An aspartate on one strand of the GW domain of the Staphylococcus aureus bifunctional autolysin is the lone acidic residue in an otherwise mostly uncharged site, and the antibody Fv described here meets it with two arginines. None of these binders has been made or assayed, so every structure and every effect on binding is a prediction.

Target sequence: TTQTVSKIAQVKPNNTGIRASVYEKTAKNGAKYADRTFYVTKERAHGNETYVLLNNTSHNIPLGWFNVKDLNVQNL

Starting Fv: VH: QVQLVQSGAEVKKPGASVKVSCKAFGYTFTDYRMHWVRQAPGQGLEWVGWINLNSGDTRYAQKFQGRVTMTRDTSISTAYMELSRLRSDDTAVYYCARNNRYKWNNIDSWGQGTMVTVSS VL: DIQMTQSPSSVSASVGDRVTIACQASQYVIIVVNWYQQRPGKAPQLLIYAASNLQSGVPSRFSGSGSGTDFTLTINSLQPEDFATYYCQQSHGYPWTFGGGTKLEIK

Predicted structure:
């Protein structure tokens, strides 16, 4: 179940993936987002993992879904 | 325990170059980014730049662009900062500083500092 | 470049006092502000990261708060070892920049 949240995330320099949907089999390369900080607006469990929707802080436009294991996440 | 050990103090004349070394202990050297920060006597902290110890990529503050070169030798876990065309206002303590990119991009370990004095 | 403005530039206080140091960013930095302590003749040491997270080994009398452009470091019940210079620093954007520092002196 997708929940609306108000959090902040910073992308770790992992081999990070970005998804348009949590159901995507293969994530696109998310390495360019490493070290950058974004708002988190949605959170959803999928399988044994948790995904969050990151938004561009300048324009409040959704970027995509990231696995929380690749992020530092903190309440706003 | 994480430790960064820097080379000893240097005295240089204007126009010369200096190369400061920073040897890392207690962690996987290439997993972290290394920053260099300087502090003129009685003054605050000034960021010089960073080097990605895995790739060798660098970023320098604009003030130092063209005068600073950061390198590393991964076989001996050592980072280097070379500053050329020295002038008296480059007199400062130069610190190497480990960037923890896994905990919100902070500096969680600092070298002891290397005093570089530029005088005629 | 993002400028970090600290106030006050110095403060005189007694052991046991509560001290608050302010730091203002010239641009929105969300929460990506770190705080460092520098004792005389020593390298800086990390106290607080991402505005409010206490670094391992740092006493609980230190705390940080803020978001956006306005950040504070608070020291409750000052101890003799807390007389030092404190720096805020933003890691939101390059170049990384430090505040001008706040020197905490014995009254």
């Amino acid at each position: 179940t997708t929940q609306t949240v108000s959090k902040i995330a910073q992308v770790k320099p992992n081999n990070t993936g970005i998804r348009a949907s949590v159901y995507e089999k293969t994530a696109k390369n998310g390495a360019k987002y490493a070290d950058r900080t974004f708002y988190v607006t949605k959170e959803r469990a999928h399988g044994n993992e948790t995904y969050v929707l990151l938004n561009n802080t300048s324009h409040n436009i959704p970027l995509g879904w990231f696995n929380v294991k690749d992020l530092n996440v903190q309440n706003l | 325990q994480v430790q960064l050990v820097q080379s000893g103090a240097e005295v240089k004349k204007p126009g010369a170059s200096v190369k400061v070394s920073c040897k890392a202990f207690g962690y996987t050297f290439t997993d972290y980014r290394m920053h260099w920060v300087r502090q003129a006597p009685g003054q605050g902290l000034e960021w010089v730049g960073w080097i990605n110890l895995n790739s060798g990529d660098t970023r320098y503050a604009q003030k130092f662009q063209g005068r600073v070169t950061m390198t590393r030798d991964t076989s001996i876990s050592t980072a280097y900062m070379e500053l050329s065309r020295l002038r008296s206002d480059d007199t400062a303590v130069y610190y190497c500083a480990r960037n923890n990119r896994y905990k919100w991009n902070n500096i969680d370990s600092w070298g002891q500092g290397t005093m570089v004095t530029v005088s005629s | 470049d993002i400028q970090m403005t600290q106030s006050p530039s110095s403060v005189s206080a007694s052991v046991g006092d509560r001290v608050t140091i302010a730091c203002q960013a010239s641009q929105y930095v969300i929460i990506v502000v770190n705080w460092y302590q520098q004792r005389p003749g020593k390298a800086p040491q990390l106290l607080i990261y991402a505005a409010s997270n206490l670094q391992s080994g740092v006493p609980s009398r230190f705390s940080g708060s803020g978001s956006g452009t306005d950040f504070t470091l608070t020291i409750n019940s000052l101890q003799p070892e807390d007389f030092a210079t404190y720096y805020c620093q933003q890691s939101h954007g390059y170049p990384w920049t430090f505040g001008g520092g706040t020197k905490l002196e014995i009254k």

Numbering is sequential along each chain. Binder residues are marked VH or VL, and unmarked residues belong to the target.

The aspartate is D35, and its salt-bridge partners are VH R33 and VH R101. CDR-H3 also lies against I8 to Q10, K12, P13 and N72 to Q74. CDR-L1 reaches I8, T37, Y39, T57 and Q74, and CDR-L2 hydrogen-bonds to Q74. Each design is built on and compared with the baseline, the best design so far, which is initially the starting Fv.

## Design 1: VL I31Q and VL Y94H

With VL I31Q and VL Y94H, computed binding is about unchanged, and the starting Fv remains the baseline. In CDR-L1, VL I31 rests against I8 and Q74. Glutamine keeps the I8 contact and hydrogen-bonds to Q74 instead, apparently an even trade. VL position 94, in CDR-L3, makes no lasting contact with either side chain. Meanwhile Q10 loses VH N105 and gains backbone hydrogen bonds from VH R101 and VH W104.

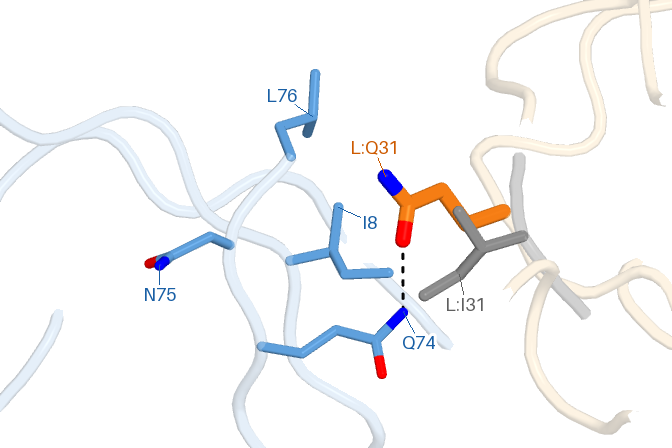
VL I31Q, with the old side chain in gray, the new in orange, and target I8, Q74, N75 and L76 in blue. Throughout, dashed lines are the polar contacts of just the one model drawn; the text goes by what most predictions agree on, which may be fewer bonds.

## Design 2: VL Y28F and VL I31Q

VL Y28F together with VL I31Q is predicted to be tolerated, without displacing the baseline. Lacking the hydroxyl, VL F28 in CDR-L1 loses the hydrogen bond to Y39 and only grazes Y39 and T57. VL Q31 bonds to Q74 and lies against I8 and L76, while Q10 changes partners as before.

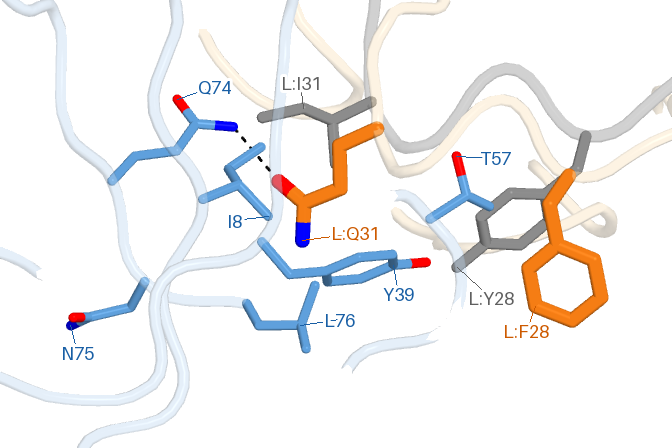
VL Y28F and VL I31Q with target I8, Y39, T57, Q74 and L76.

## Design 3: VH N105A

The single substitution VH N105A ranks far worse and is dropped. This CDR-H3 asparagine touches and hydrogen-bonds to both Q10 and D35. With alanine, the Fv has no reliable placement on the target, plausibly because a methyl group cannot bridge these two polar residues.

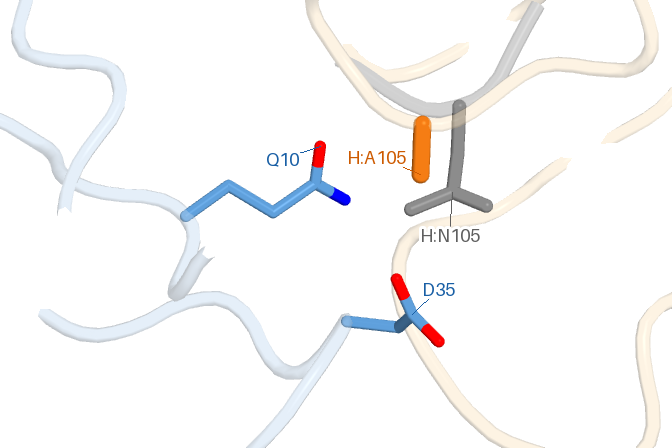
VH N105A with target Q10 and D35.

## Design 4: VL I30S and VL I31Q

Combining VL I30S with VL I31Q improves the modelled interface slightly, giving a new baseline. VL I30 touches I8, T37 and T57, whereas the smaller serine retains only I8. VL Q31 leaves I8, stays against Q74 and hydrogen-bonds to it and to the N75 backbone. VH W104 adds a backbone bond to Q10. This design alone cannot show which substitution helps.

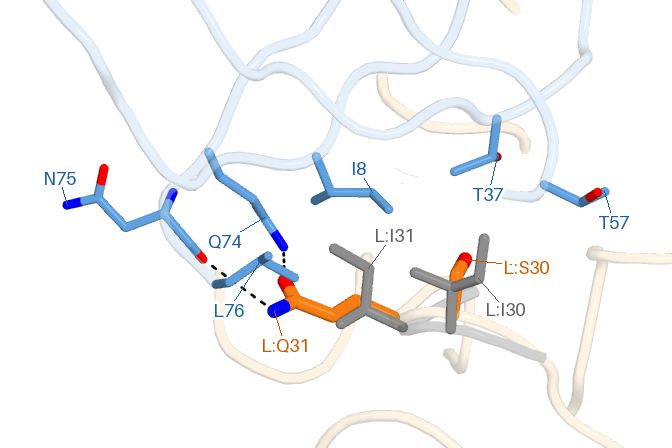
VL I30S and VL I31Q with target I8, T37, T57, Q74 and N75.

## Design 5: VL Q31I

The reversion VL Q31I is predicted to bind slightly better and is carried forward. Isoleucine gives up the glutamine's hydrogen bonds and settles against I8 and Q74, while VL S52 picks up a bond to Q74. The baseline now differs from the start only by VL I30S, so the serine accounts for the gain so far, although its own contacts do not show why.

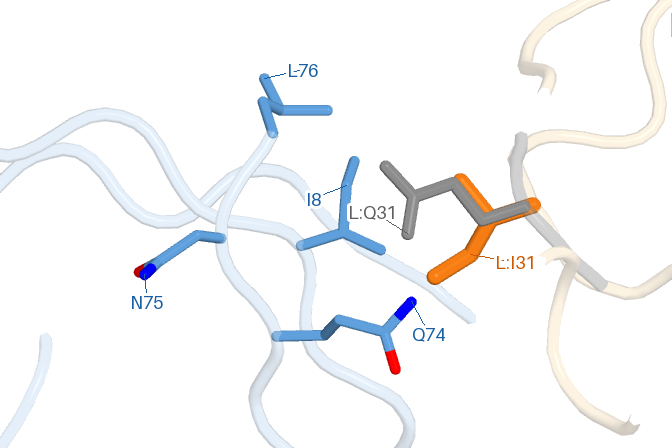
VL Q31I with target I8, Q74, N75 and L76.

## Design 6: VL Y94H

On its own, VL Y94H ranks about level with the baseline and is not kept. Neither ring holds a steady contact with the target. Elsewhere VL Y28 gains contact with T57 and VL H92 bonds to T37, to no evident benefit.

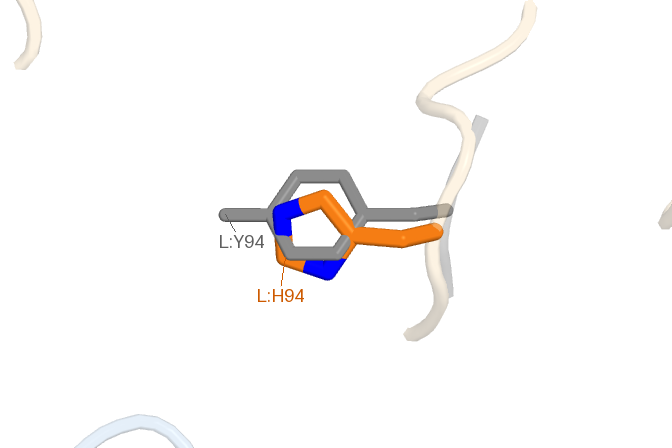
Close-up of VL Y94H.

## Design 7: VH Y102N

VH Y102N leaves computed binding about where it is, so the baseline stands. The CDR-H3 tyrosine lies against K12 and P13 and makes a backbone hydrogen bond to N72. Asparagine keeps only that bond, which suggests that the ring's packing contributes little.

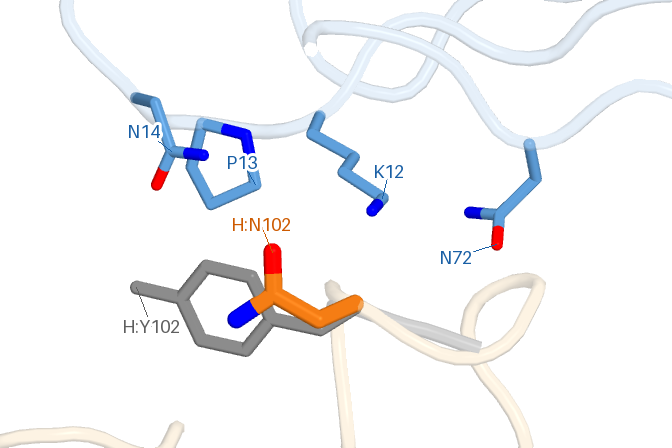
VH Y102N with target K12, P13, N14 and N72.

## Design 8: VH W104Y and VH N105H

The pair VH W104Y and VH N105H is predicted to be severely damaging and is discarded. In the baseline, the tryptophan spans I8, A9, Q10, N72, V73 and Q74, and the asparagine bonds to Q10 and D35. The variant yields no trustworthy pose. Tyrosine may cover too little of the two strands, or histidine may fit the polar site poorly, but the effects cannot be separated.

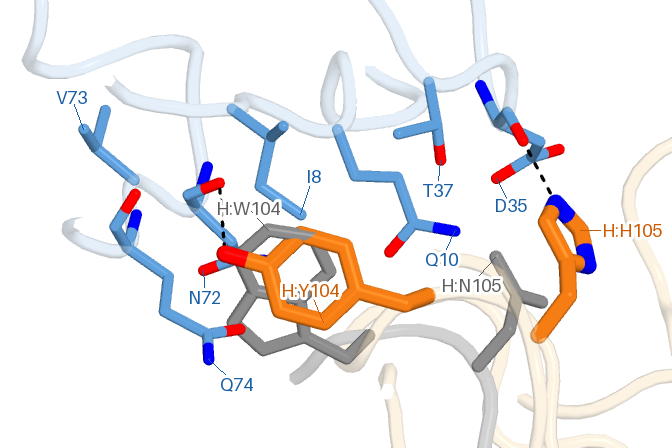
VH W104Y and VH N105H with target I8, Q10, D35 and N72 to Q74.

## Design 9: VH N106T

Computed binding goes up with VH N106T, which joins the baseline. Neither side chain at this CDR-H3 position steadily touches the target. VL S30 gains contact with T37 and VH N105 loses a hydrogen bond to Q10, which does not readily explain the result. The β-branched threonine may help shape the loop.

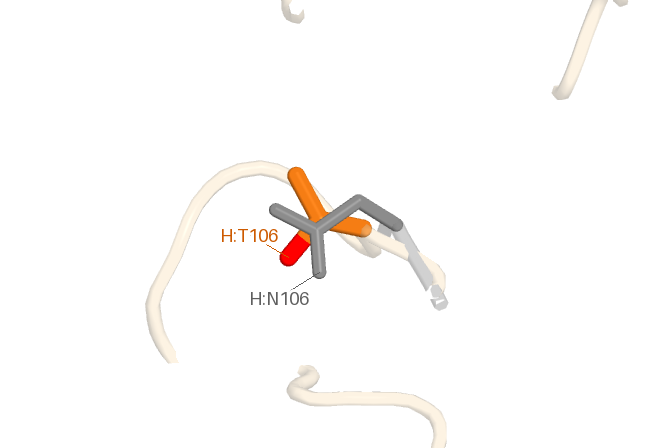
Close-up of VH N106T.

## Design 10: VH Y102K and VH N105L

With VH Y102K and VH N105L, the modelled interface deteriorates sharply, and neither is kept. The Fv adopts a different pose. VH K102 leaves K12, P13 and N72 and merely brushes Q74 and N75. VH L105 sits against I8, T37 and Q74, with a backbone bond to Q74. Leucine cannot supply the asparagine's hydrogen bond to D35, a likely cause, though the lysine may contribute.

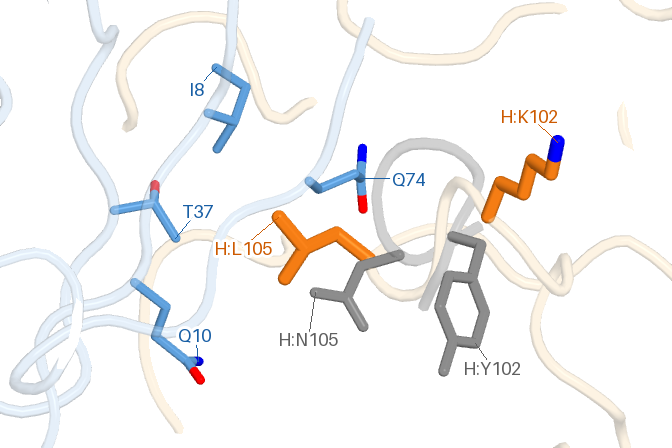
VH Y102K and VH N105L with target I8, Q10, T37 and Q74, the old binder superposed on the new pose.

## Design 11: VH K103N

VH K103N is predicted to bind far worse and is rejected. This CDR-H3 lysine hardly reaches N72, yet with asparagine no dependable pose emerges. Direct contacts do not explain the loss; the lysine may support the loop's conformation.

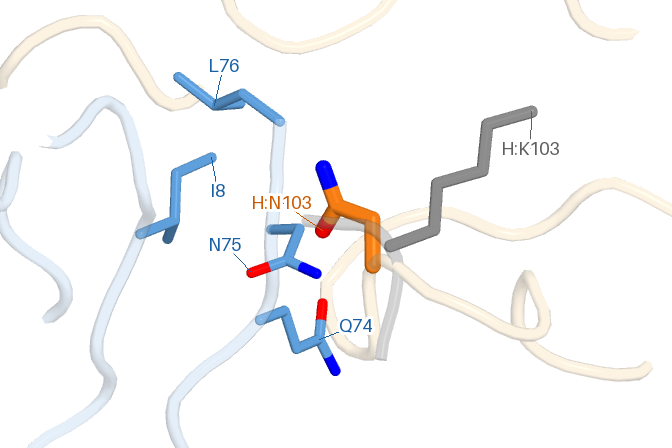
VH K103N with target I8, Q74, N75 and L76, the old binder superposed on the new pose.

## Design 12: VL I31Q

Tried alone, VL I31Q ranks about the same, and isoleucine stays. Glutamine retains I8 and swaps packing against Q74 for a hydrogen bond, while VL S30 loses T37. As in the earlier designs, this bond seems to offer no advantage over nonpolar contact.

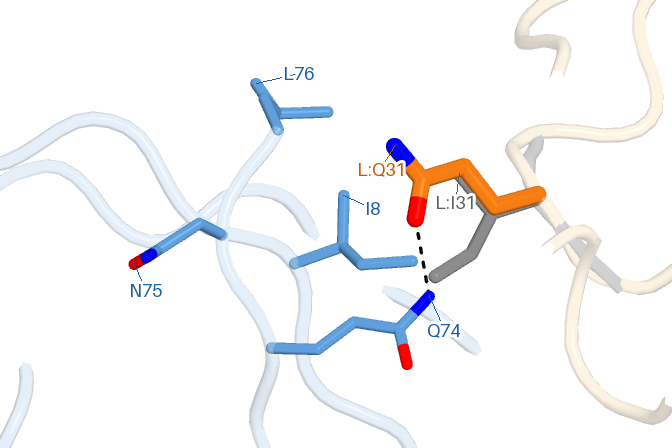
VL I31Q with target I8, Q74, N75 and L76.

## Design 13: VL Y28F

VL Y28F by itself is predicted to be tolerated, leaving the baseline unchanged. The hydrogen bond to Y39 gives way to ring contacts with Y39 and T57, and VL S30 again loses T37. The hydroxyl appears dispensable.

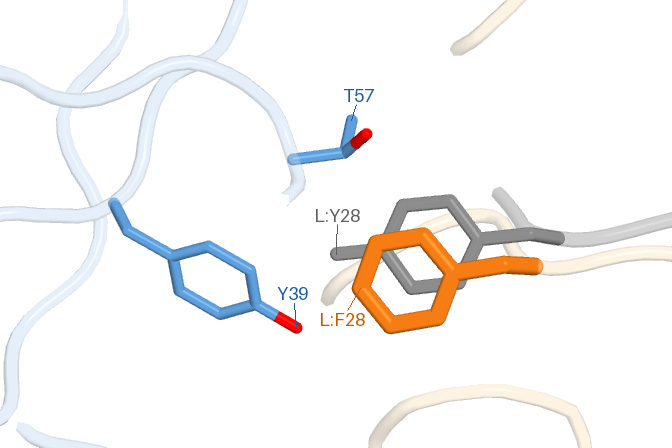
VL Y28F with target Y39 and T57.

## Design 14: VH Y102H and VL A50H

VH Y102H with VL A50H sends computed binding far down, and both are dropped. The original residues make backbone hydrogen bonds to N72 and Q74 respectively, whereas the variant cannot be placed with confidence. Since VH position 102 accepts asparagine, crowding near Q74 by the CDR-L2 histidine is a reasonable suspicion, but neither substitution is tested alone.

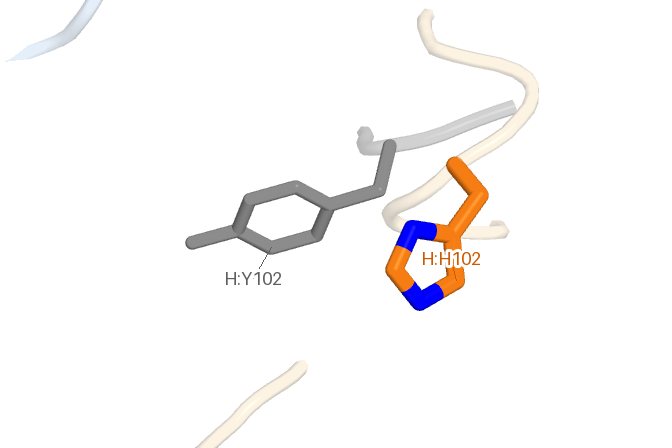
VH Y102H, with the old binder superposed on the new pose.

## Design 15: VH W104H and VL S30T

The design carrying VH W104H and VL S30T ranks far worse, so the baseline holds. Its pose is too uncertain for contacts to be read. Histidine is smaller and more polar than tryptophan and probably cannot cover the strands around I8 and V73. Threonine's extra methyl, where VL S30 meets T37, may also matter.

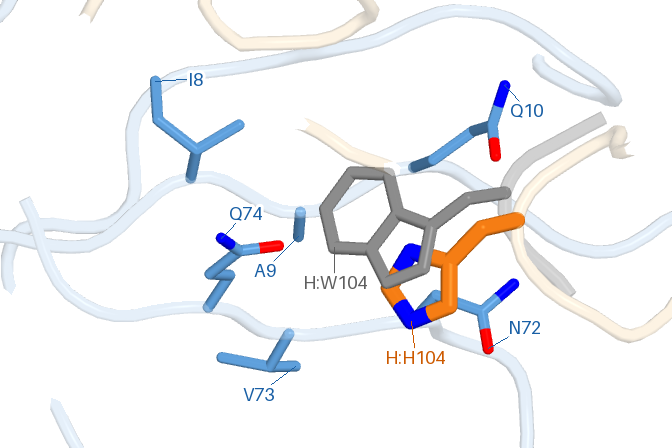
VH W104H with target I8 to Q10 and N72 to Q74.

## Design 16: VH Y102M and VH N105T

VH Y102M plus VH N105T is predicted to bind worse and is not retained. The pose changes, with VH M102 leaving K12, P13 and N72 to skim Q74 and N75. VH T105 touches I8 and hydrogen-bonds to Q74 instead of Q10 and D35. Threonine is polar but perhaps too short to replace the amide, though methionine's share in the loss is unknown.

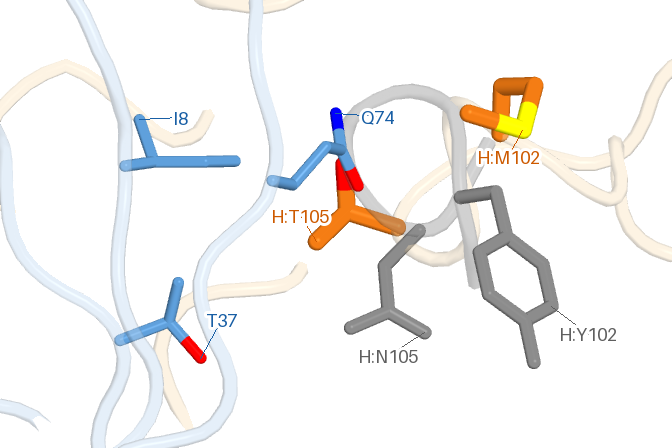
VH Y102M and VH N105T with target I8, T37 and Q74, the old binder superposed on the new pose.

## The best design and what the target favors

Design 9, carrying VL I30S and VH N106T, is the best overall. It ranks far better than the start, and its interface is predicted with confidence.

Final Fv: VH: QVQLVQSGAEVKKPGASVKVSCKAFGYTFTDYRMHWVRQAPGQGLEWVGWINLNSGDTRYAQKFQGRVTMTRDTSISTAYMELSRLRSDDTAVYYCARNNRYKWNTIDSWGQGTMVTVSS VL: DIQMTQSPSSVSASVGDRVTIACQASQYVSIVVNWYQQRPGKAPQLLIYAASNLQSGVPSRFSGSGSGTDFTLTINSLQPEDFATYYCQQSHGYPWTFGGGTKLEIK

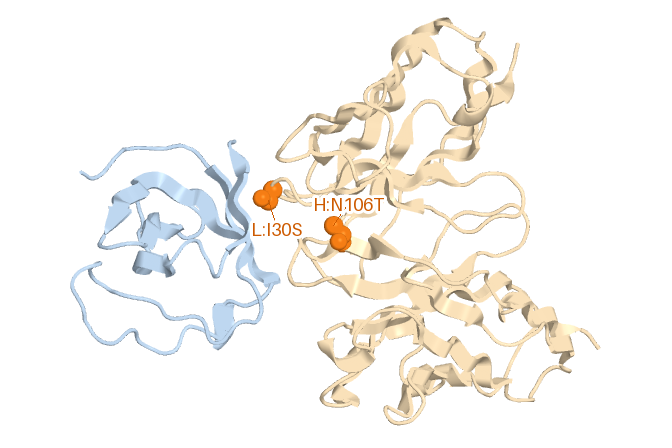
The final complex, with the target in pale blue, the binder in pale orange, and VL S30 and VH T106 as orange spheres.

The predictions favor a polar cluster around D35 beside a broad aromatic contact. VH R33 and VH R101, never varied here, supply the salt bridges, VH N105 links D35 to Q10, and VH W104 covers the strands around I8 and V73. They also favor lysine at VH 103 and threonine at VH 106, despite little direct contact, and serine over isoleucine at VL 30. VL A50, VL S52 and VL N53 hold Q74 through hydrogen bonds.

There is predicted latitude for tyrosine or phenylalanine at VL 28, isoleucine or glutamine at VL 31, tyrosine or histidine at VL 94, and tyrosine or asparagine at VH 102. The predictions argue against replacing VH N105 or VH K103 and, on the evidence of paired substitutions only, against a smaller ring at VH 104 or a bulky side chain at VL 50.